Mutations in a minibinder designed against a bacterial HEAT repeat domain-containing protein

The target, a HEAT repeat domain-containing protein, had the sequence: MLKMLTNYMEDGFLENIIDMFKQDKSLYPLIGDMLGDERGRVRLGTVALVEHMRTIDPDAVLTAIPGVAKLLKNPNVAIRGDAAYLLGLIDHKDALPFLSAASKDENELVRKIVKESIIQIENSS

The starting minibinder was: MDLERLIKLFFAQGIFDLIKFLEENPDLTDDELEEALEEAGDEMDIDEEQVEQYERIIRRYRR

A model of the two together, with the target as the first chain:
């Protein structure tokens, strides 16, 4: 399943993946695994998927938070940054403990993204 | 450097690299970036939703 989803995302089939997530909420925990892909286009599409699903099923999106948060410790700086960005986009207080734990990342830009995501979530509450 | 070429590269690289590019190029206006994104999106046949996604990131991080 994961390999199919990430290959579909790389090939530009976002709308098909949105339809799959509408029909099967058990896929949402895979979002973190999808965001952990080394291909930037897969990560970009995963963020777009979450943007769409927030408007359709915001409660289901919350189940993705733990898997995405695990990526805040990923050795790849771009994946850490994308994870920090996506947690802010989900815009829910459940992400705050994970973002706070990541606020001292080695990378200056990751620290900035984490800070901006915390501010986004705190301003919405 | 050719802004269109830079934007085509960023479609392949994810969110972090776009944000890094914005931090490194503070003199580029939001309008210049959005126009270049739309032109690159048309040339690469990129879904309009993905182009709009990048435009939202630019606006969020450039405030």
């Amino acid at each position: 399943m994961l390999k199919m989803l990430t290959n579909y995302m790389e090939d530009g089939f976002l709308e098909n993946i949105i339809d799959m997530f509408k029909q099967d909420k058990s896929l949402y925990p895979l979002i973190g695994d999808m965001l952990g892909d080394e291909r930037g286009r897969v990560r970009l599409g995963t963020v777009a998927l979450v943007e769409h699903m927030r408007t359709i099923d915001p409660d289901a999106v919350l189940t993705a938070i733990p898997g995405v948060a695990k990526l805040l410790k990923n050795p790849n700086v771009a994946i850490r940054g994308d994870a920090a960005y996506l947690l802010g986009l989900i815009d829910h207080k459940d992400a705050l403990p994970f973002l706070s734990a990541a606020s001292k990342d080695e990378n200056e830009l990751v620290r900035k993204i984490v800070k901006e995501s915390i501010i986004q979530i705190e301003n919405s509450s | 450097m050719d802004l269109e070429r830079l934007i085509k590269l960023f479609f392949a690289q994810g969110i972090f690299d776009l944000i890094k590019f914005l931090e490194e190029n503070p003199d580029l206006t939001d309008d210049e970036l959005e126009e270049a994104l739309e032109e690159a999106g048309d040339e690469m046949d990129i879904d309009e939703e993905q182009v709009e996604q990048y435009e939202r990131i630019i606006r969020r991080y450039r405030r």

All structures and binding effects were computed, not measured, and may be mistaken.

Round 1 combined p.Ile15Tyr, p.Ile19Tyr and p.Glu49Tyr. Binder Ile15 had rested against target Leu44, Val47, Asp82 and Tyr85, Ile19 against target Leu109 and Ile113, and Glu49 against target His52. The variant was predicted to bind far less tightly than the starting design. No reliable complex emerged, perhaps because the rings crowded the interface.

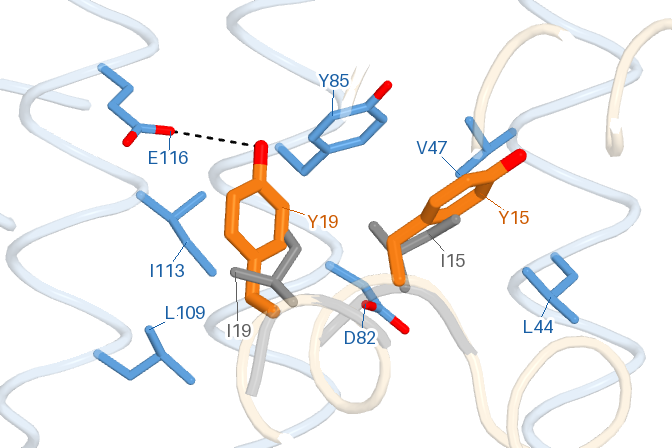
p.Ile15Tyr and p.Ile19Tyr near target Leu44, Tyr85 and Ile113, with old side chains gray, new ones orange and target residues blue. The close-ups each come from a single predicted structure, whose polar contacts are dashed; the discussion ignores those that don't recur across predictions.

Round 2 introduced p.Asp47Pro, p.Arg56Lys and p.Tyr61Phe. Asp47 had lacked stable contacts, Arg56 had paired with target Glu51, and Tyr61 had touched target Tyr85. Predicted binding came out weaker than for the current lead, still the starting design. The new residues preserved these contacts and added others, but Gln53 and Arg60 lost hydrogen bonds, a possible cause.

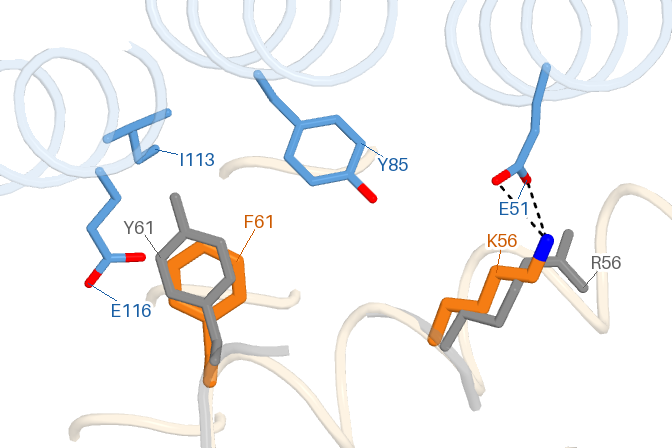
p.Tyr61Phe and p.Arg56Lys with target Glu51, Tyr85 and Glu116.

Round 3 tested p.Glu49Tyr, p.Arg56Lys and p.Ile57Met. Glu49 had hydrogen-bonded to target His52, Arg56 had paired with target Glu51, and Ile57 had grazed target Tyr85. The mutant was expected to bind less avidly than the current lead. Met57 settled against target Tyr85, but the lost hydrogen bond and salt bridge probably outweighed this.

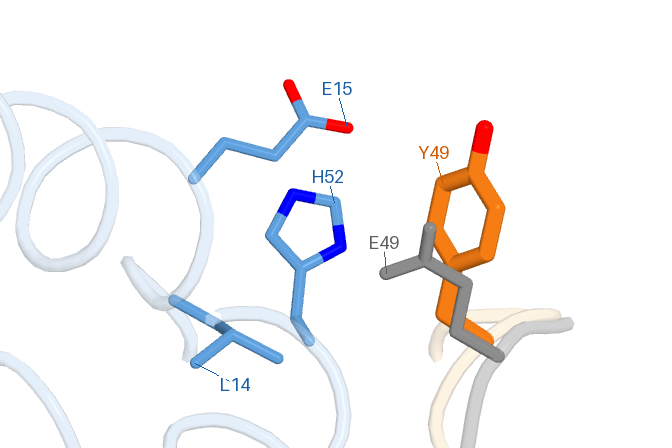
p.Glu49Tyr with target Leu14, Glu15 and His52.

Round 4 made p.Phe16Leu, p.Asp17Tyr and p.Lys20Arg. Phe16 had lain among target Val77, Ala78, Gly81, Leu109, Val110 and Ile113, while Asp17 had brushed target Ala78 and Lys20 had touched target Leu109. With these installed, the binder was predicted to be far inferior. It had no credible pose, leaving the cause unresolved.

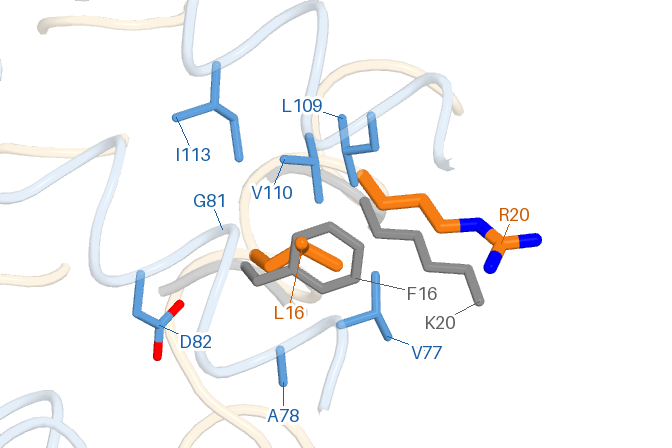
p.Phe16Leu and p.Lys20Arg with target Val77, Leu109 and Ile113.

Round 5 brought p.Ile15Lys, p.Asp17Phe and p.Arg60Val. Ile15 and Arg60 had both contacted target Tyr85, and Asp17 had skimmed target Ala78. The prediction placed this variant far below the current lead. No dependable pose was found; burying lysine beside target Leu44 and Val47 may have been costly.

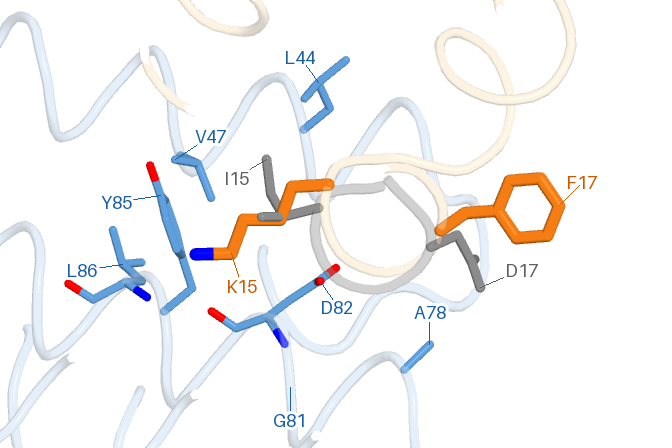
p.Ile15Lys and p.Asp17Phe, overlaid on the earlier pose, with target Val47, Ala78 and Asp82.

Round 6 combined p.Gln13Tyr, p.Ile15Phe and p.Glu49Ala. The backbones of Gln13 and Ile15 had hydrogen-bonded to target Arg43 and Asp82, respectively, and Glu49 had engaged target His52. The variant was expected to bind less tightly than the current lead. Phe15 retained most contacts, but Tyr13 and Ala49 lost their predecessors' hydrogen bonds, plausibly loosening the interface.

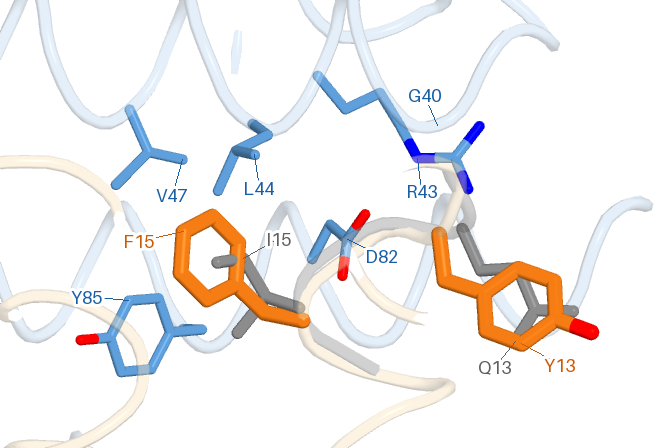
p.Ile15Phe and p.Gln13Tyr with target Arg43, Leu44 and Asp82.

Round 7 introduced p.Phe16Arg, p.Gln53Asn and p.Ile57Val. Phe16 had covered the patch around target Val110, Gln53 had contacted target Leu44 and Ala48, and Ile57 had grazed target Tyr85. Computed binding came out far weaker than for the current lead. No convincing complex formed, possibly because arginine placed a charge on a nonpolar surface.

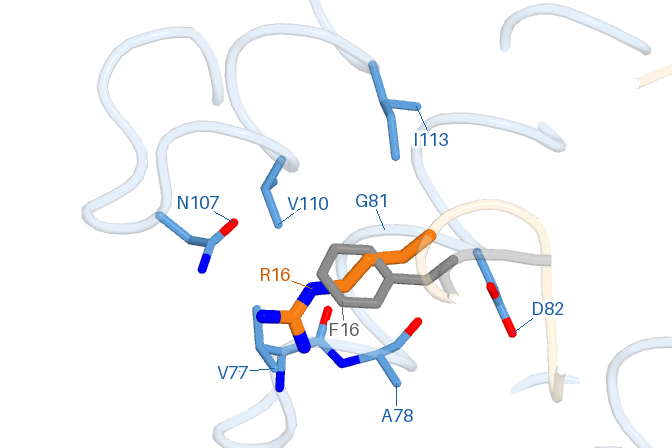
p.Phe16Arg, overlaid on the earlier pose, with target Val77, Val110 and Ile113.

Round 8 tested p.Glu49Leu, p.Gln50Glu and p.Gln53Val. Glu49 had hydrogen-bonded to target His52 and Gln53 to the backbone of target Leu44, while Gln50 had scarcely reached target Arg41 and Leu44. The mutant was predicted to bind more avidly and became the current lead. On the target, Leu49 met Leu14 and His52, Val53 met Leu44, Val47 and Ala48, and Glu50 lay across Leu14, Leu44 and Gly45 while forming a salt bridge with Arg41. Broader nonpolar packing and charge pairing probably helped together.

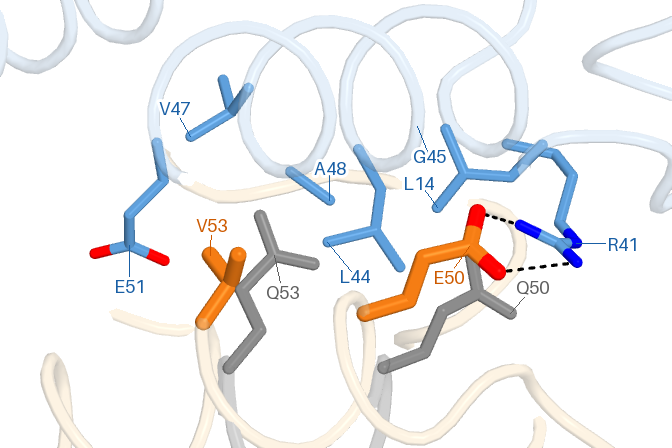
p.Gln53Val and p.Gln50Glu with target Arg41, Leu44 and Ala48.

Round 9 made p.Gly14His, p.Phe16Leu and p.Arg60Tyr. Gly14 had skirted target Gly40 and Asp82, Phe16 had hydrogen-bonded through its backbone to target Asp82, and Arg60 had bonded to the backbone of target Glu116. With these installed, the binder was expected to be far inferior. His14 gained a hydrogen bond to target Arg43, but Leu16 lost target Ala78, Gly81, Asp82 and Val110, suggesting that the binder had shifted unfavorably.

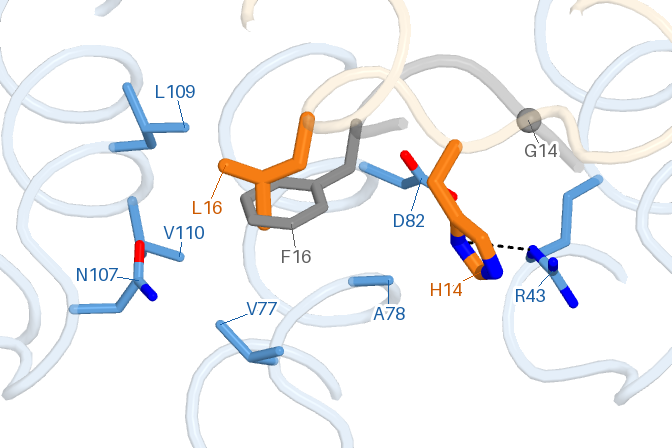
p.Phe16Leu and p.Gly14His with target Arg43, Ala78 and Asp82.

Round 10 brought p.Phe11Val, p.Lys20Arg and p.Tyr61Glu. The old residues had touched target Leu44, Leu109, and Tyr85 with Glu116, respectively. The prediction placed the variant about level with the current lead, which was retained. Arg20 still met target Leu109, and Val11 took over Ala12's backbone bond to target Arg41. Glu61 paired with target Lys112 but approached target Glu116, so attraction and repulsion may have cancelled.

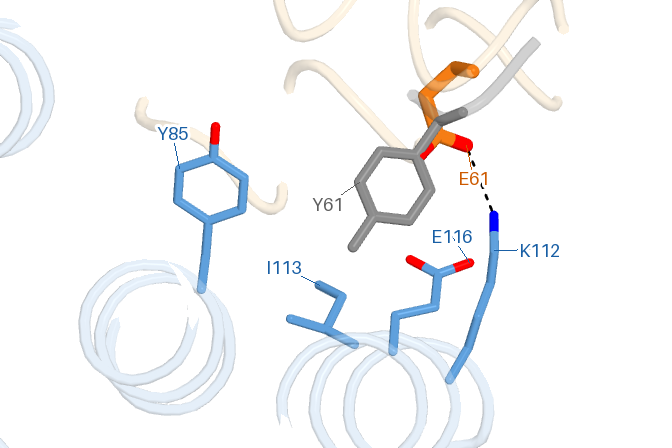
p.Tyr61Glu with target Tyr85, Lys112 and Glu116.

Round 11 combined p.Phe16Val, p.Lys20Tyr and p.Glu50Gln. Phe16 and Lys20 had shared target Leu109, and Glu50 had paired with target Arg41. The variant was predicted to bind about as well as the current lead, which stayed. Val16 kept only target Val77 and Leu109, but Gln50, Phe11, Asp45 and Ile46 made new bonds or contacts with target Arg41, perhaps compensating.

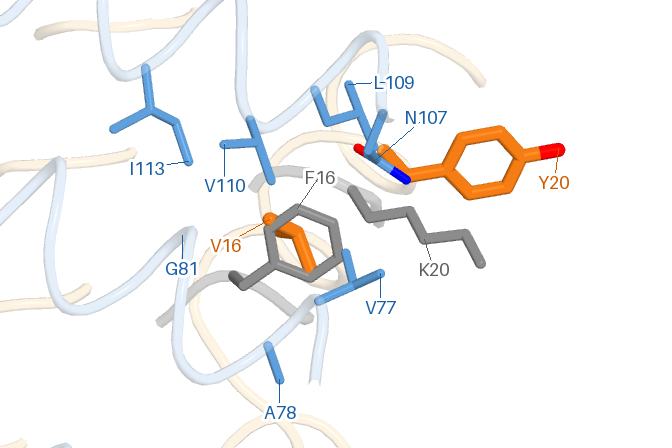
p.Phe16Val and p.Lys20Tyr with target Val77, Leu109 and Val110.

Round 12 introduced p.Ile15Leu, p.Phe16Trp and p.Lys20Met. Ile15 had touched target Val47, Asp82 and Tyr85, Phe16 the patch around target Val110, and Lys20 target Leu109. Modelled binding came out weaker than for the current lead. Leu15 added target Leu44 and Trp16 added target Asn107 and Ile113, so the contacts did not explain the decline.

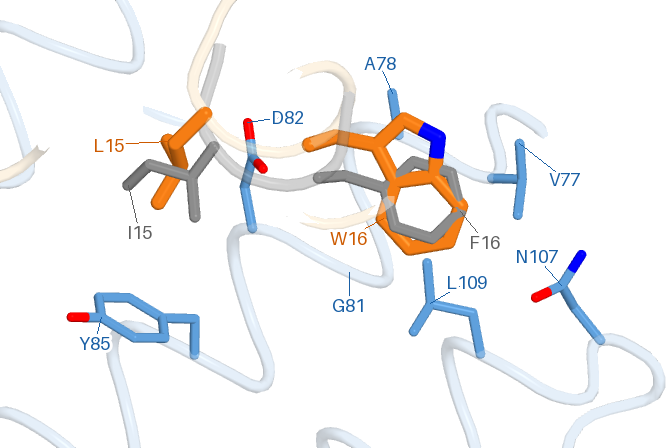
p.Phe16Trp and p.Ile15Leu with target Asp82, Tyr85 and Asn107.

Round 13 tested p.Asp47Tyr, p.Ile57Lys and p.Tyr61Lys. Asp47 had adjoined target Leu14 and Glu15, while Ile57 and Tyr61 had leaned on target Tyr85. The mutant was expected to bind far less avidly than the current lead. Tyr47 reached target Gly12 and Lys57 paired with target Glu116, but both lysines abandoned target Tyr85 and Lys61 approached target Lys112. Lost packing and repulsion probably dominated.

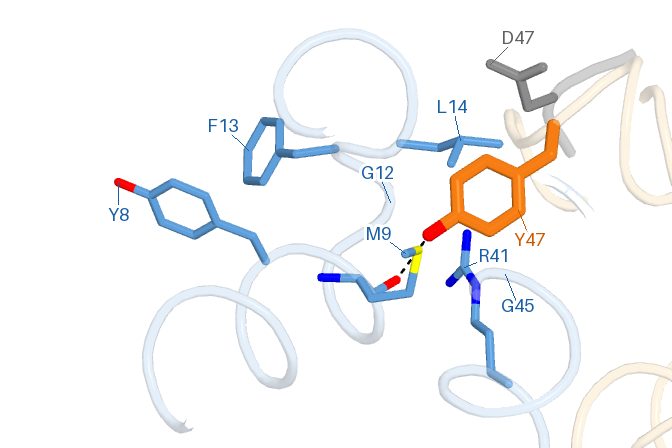
p.Asp47Tyr with target Gly12, Leu14 and Arg41.

Round 14 made p.Ile15Gln, p.Phe16Leu and p.Glu50Tyr. Ile15 and Phe16 had flanked target Asp82, and Glu50 had paired with target Arg41. With these installed, the binder was predicted to be far inferior. No trustworthy pose remained, perhaps because both interface helices were disturbed at once.

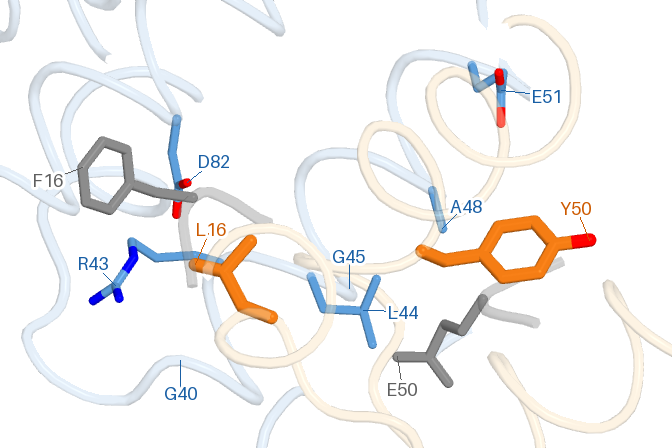
p.Phe16Leu and p.Glu50Tyr, overlaid on the earlier pose, with target Leu44, Gly45 and Asp82.

Round 15 brought p.Phe11Trp, p.Leu49Phe and p.Glu50Trp. Phe11 had touched target Leu44, Leu49 target Leu14 and His52, and Glu50 target Arg41. The prediction placed the variant below the current lead. Trp11 made no lasting contact, Phe49 left target His52, and Trp50 lost the salt bridge, suggesting that larger rings fitted poorly.

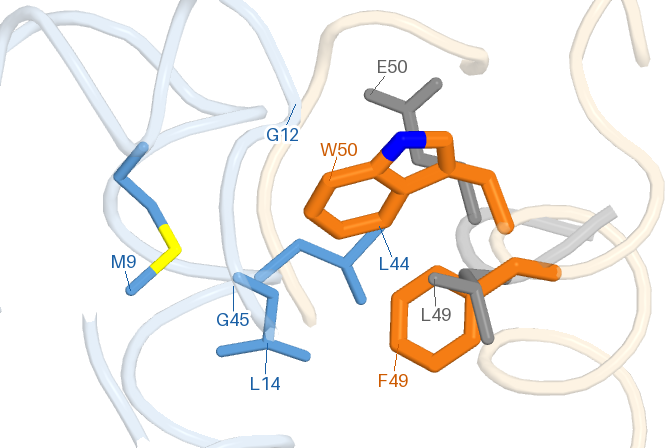
p.Glu50Trp and p.Leu49Phe with target Gly12, Leu14 and Leu44, the old binder overlaid on the new pose.

Round 16 combined p.Leu9Arg, p.Ile15Pro and p.Asp47Pro. Leu9 had lacked stable contacts, Ile15 had touched target Val47, Asp82 and Tyr85, and Asp47 had sat near the like-charged target Glu15. The variant was predicted to bind more tightly and became the current lead. Arg9 stayed clear of the target, Pro15 kept only target Asp82, and Pro47 met target Gly12 and Leu14. Proline may have stiffened the start of the second helix and relieved repulsion at position 47, although p.Asp47Pro had also accompanied the decline in round 2.

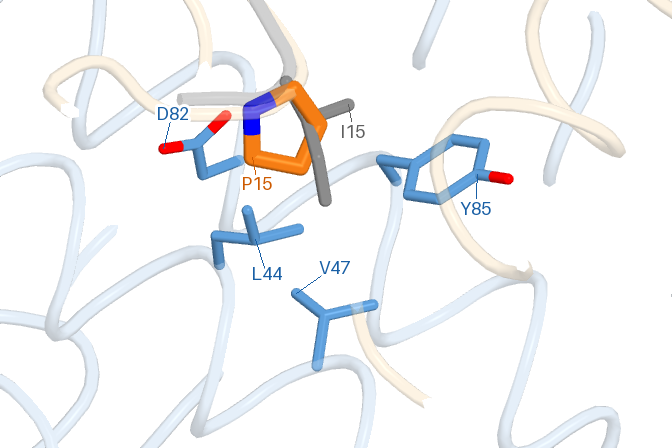
p.Ile15Pro with target Leu44, Val47, Asp82 and Tyr85.

Round 17 introduced p.Gln13Glu, p.Ile19Arg and p.Arg56Lys. Gln13 had brushed target Gly40, Arg41 and Leu44, Ile19 had touched target Leu109 and Ile113, and Arg56 had paired with target Glu51. Predicted binding came out stronger than for the current lead, and all three were kept. Glu13 bonded through its backbone to target Arg43, and Lys56 preserved the salt bridge. Arg19 retained the nonpolar contacts and paired with target Glu116, probably outweighing its proximity to target Lys112.

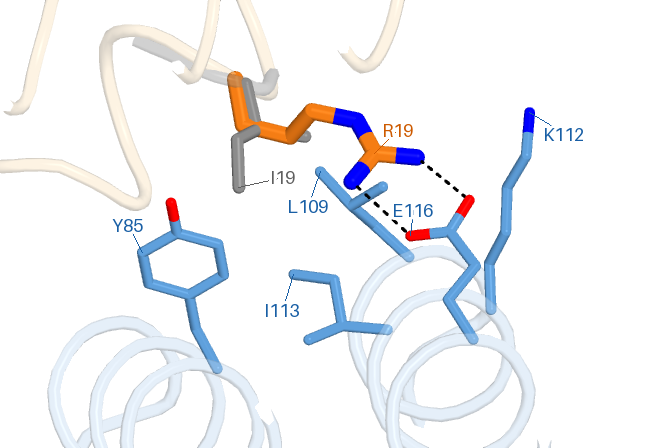
p.Ile19Arg with target Leu109, Lys112, Ile113 and Glu116.

The best design carried the mutations of rounds 8, 16 and 17 and was predicted to bind far better than the start, in a confidently modelled complex. Its sequence was: MDLERLIKRFFAEGPFDLRKFLEENPDLTDDELEEALEEAGDEMDIPELEVEVYEKIIRRYRR

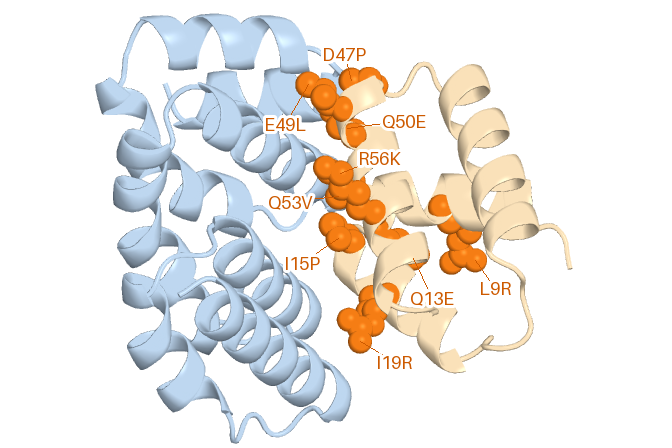
The final complex, with the target pale blue, the binder pale orange and the changed side chains as orange spheres.

Although no mutation was tested alone, the predictions favored compact nonpolar residues at binder positions 15, 47, 49 and 53, facing target Leu14, Leu44 and their neighbors. They favored Phe16 on the patch around target Val110, though valine was tolerated in one combination, and nonpolar or aromatic cover for target Tyr85 from positions 57 and 61. Around this core, binder Arg19, Glu23, Glu50 and Lys56 paired with target Glu116, Lys112, Arg41 and Glu51, respectively, while the backbone at binder positions 11 to 13 and 16 bonded to target Gly40, Arg41, Arg43 and Asp82. The predictions disfavored combinations containing aromatic, lysine or glutamine side chains at 15, leucine, arginine or tryptophan at 16, aromatic rings at 49 or 50, or lysines at both 57 and 61.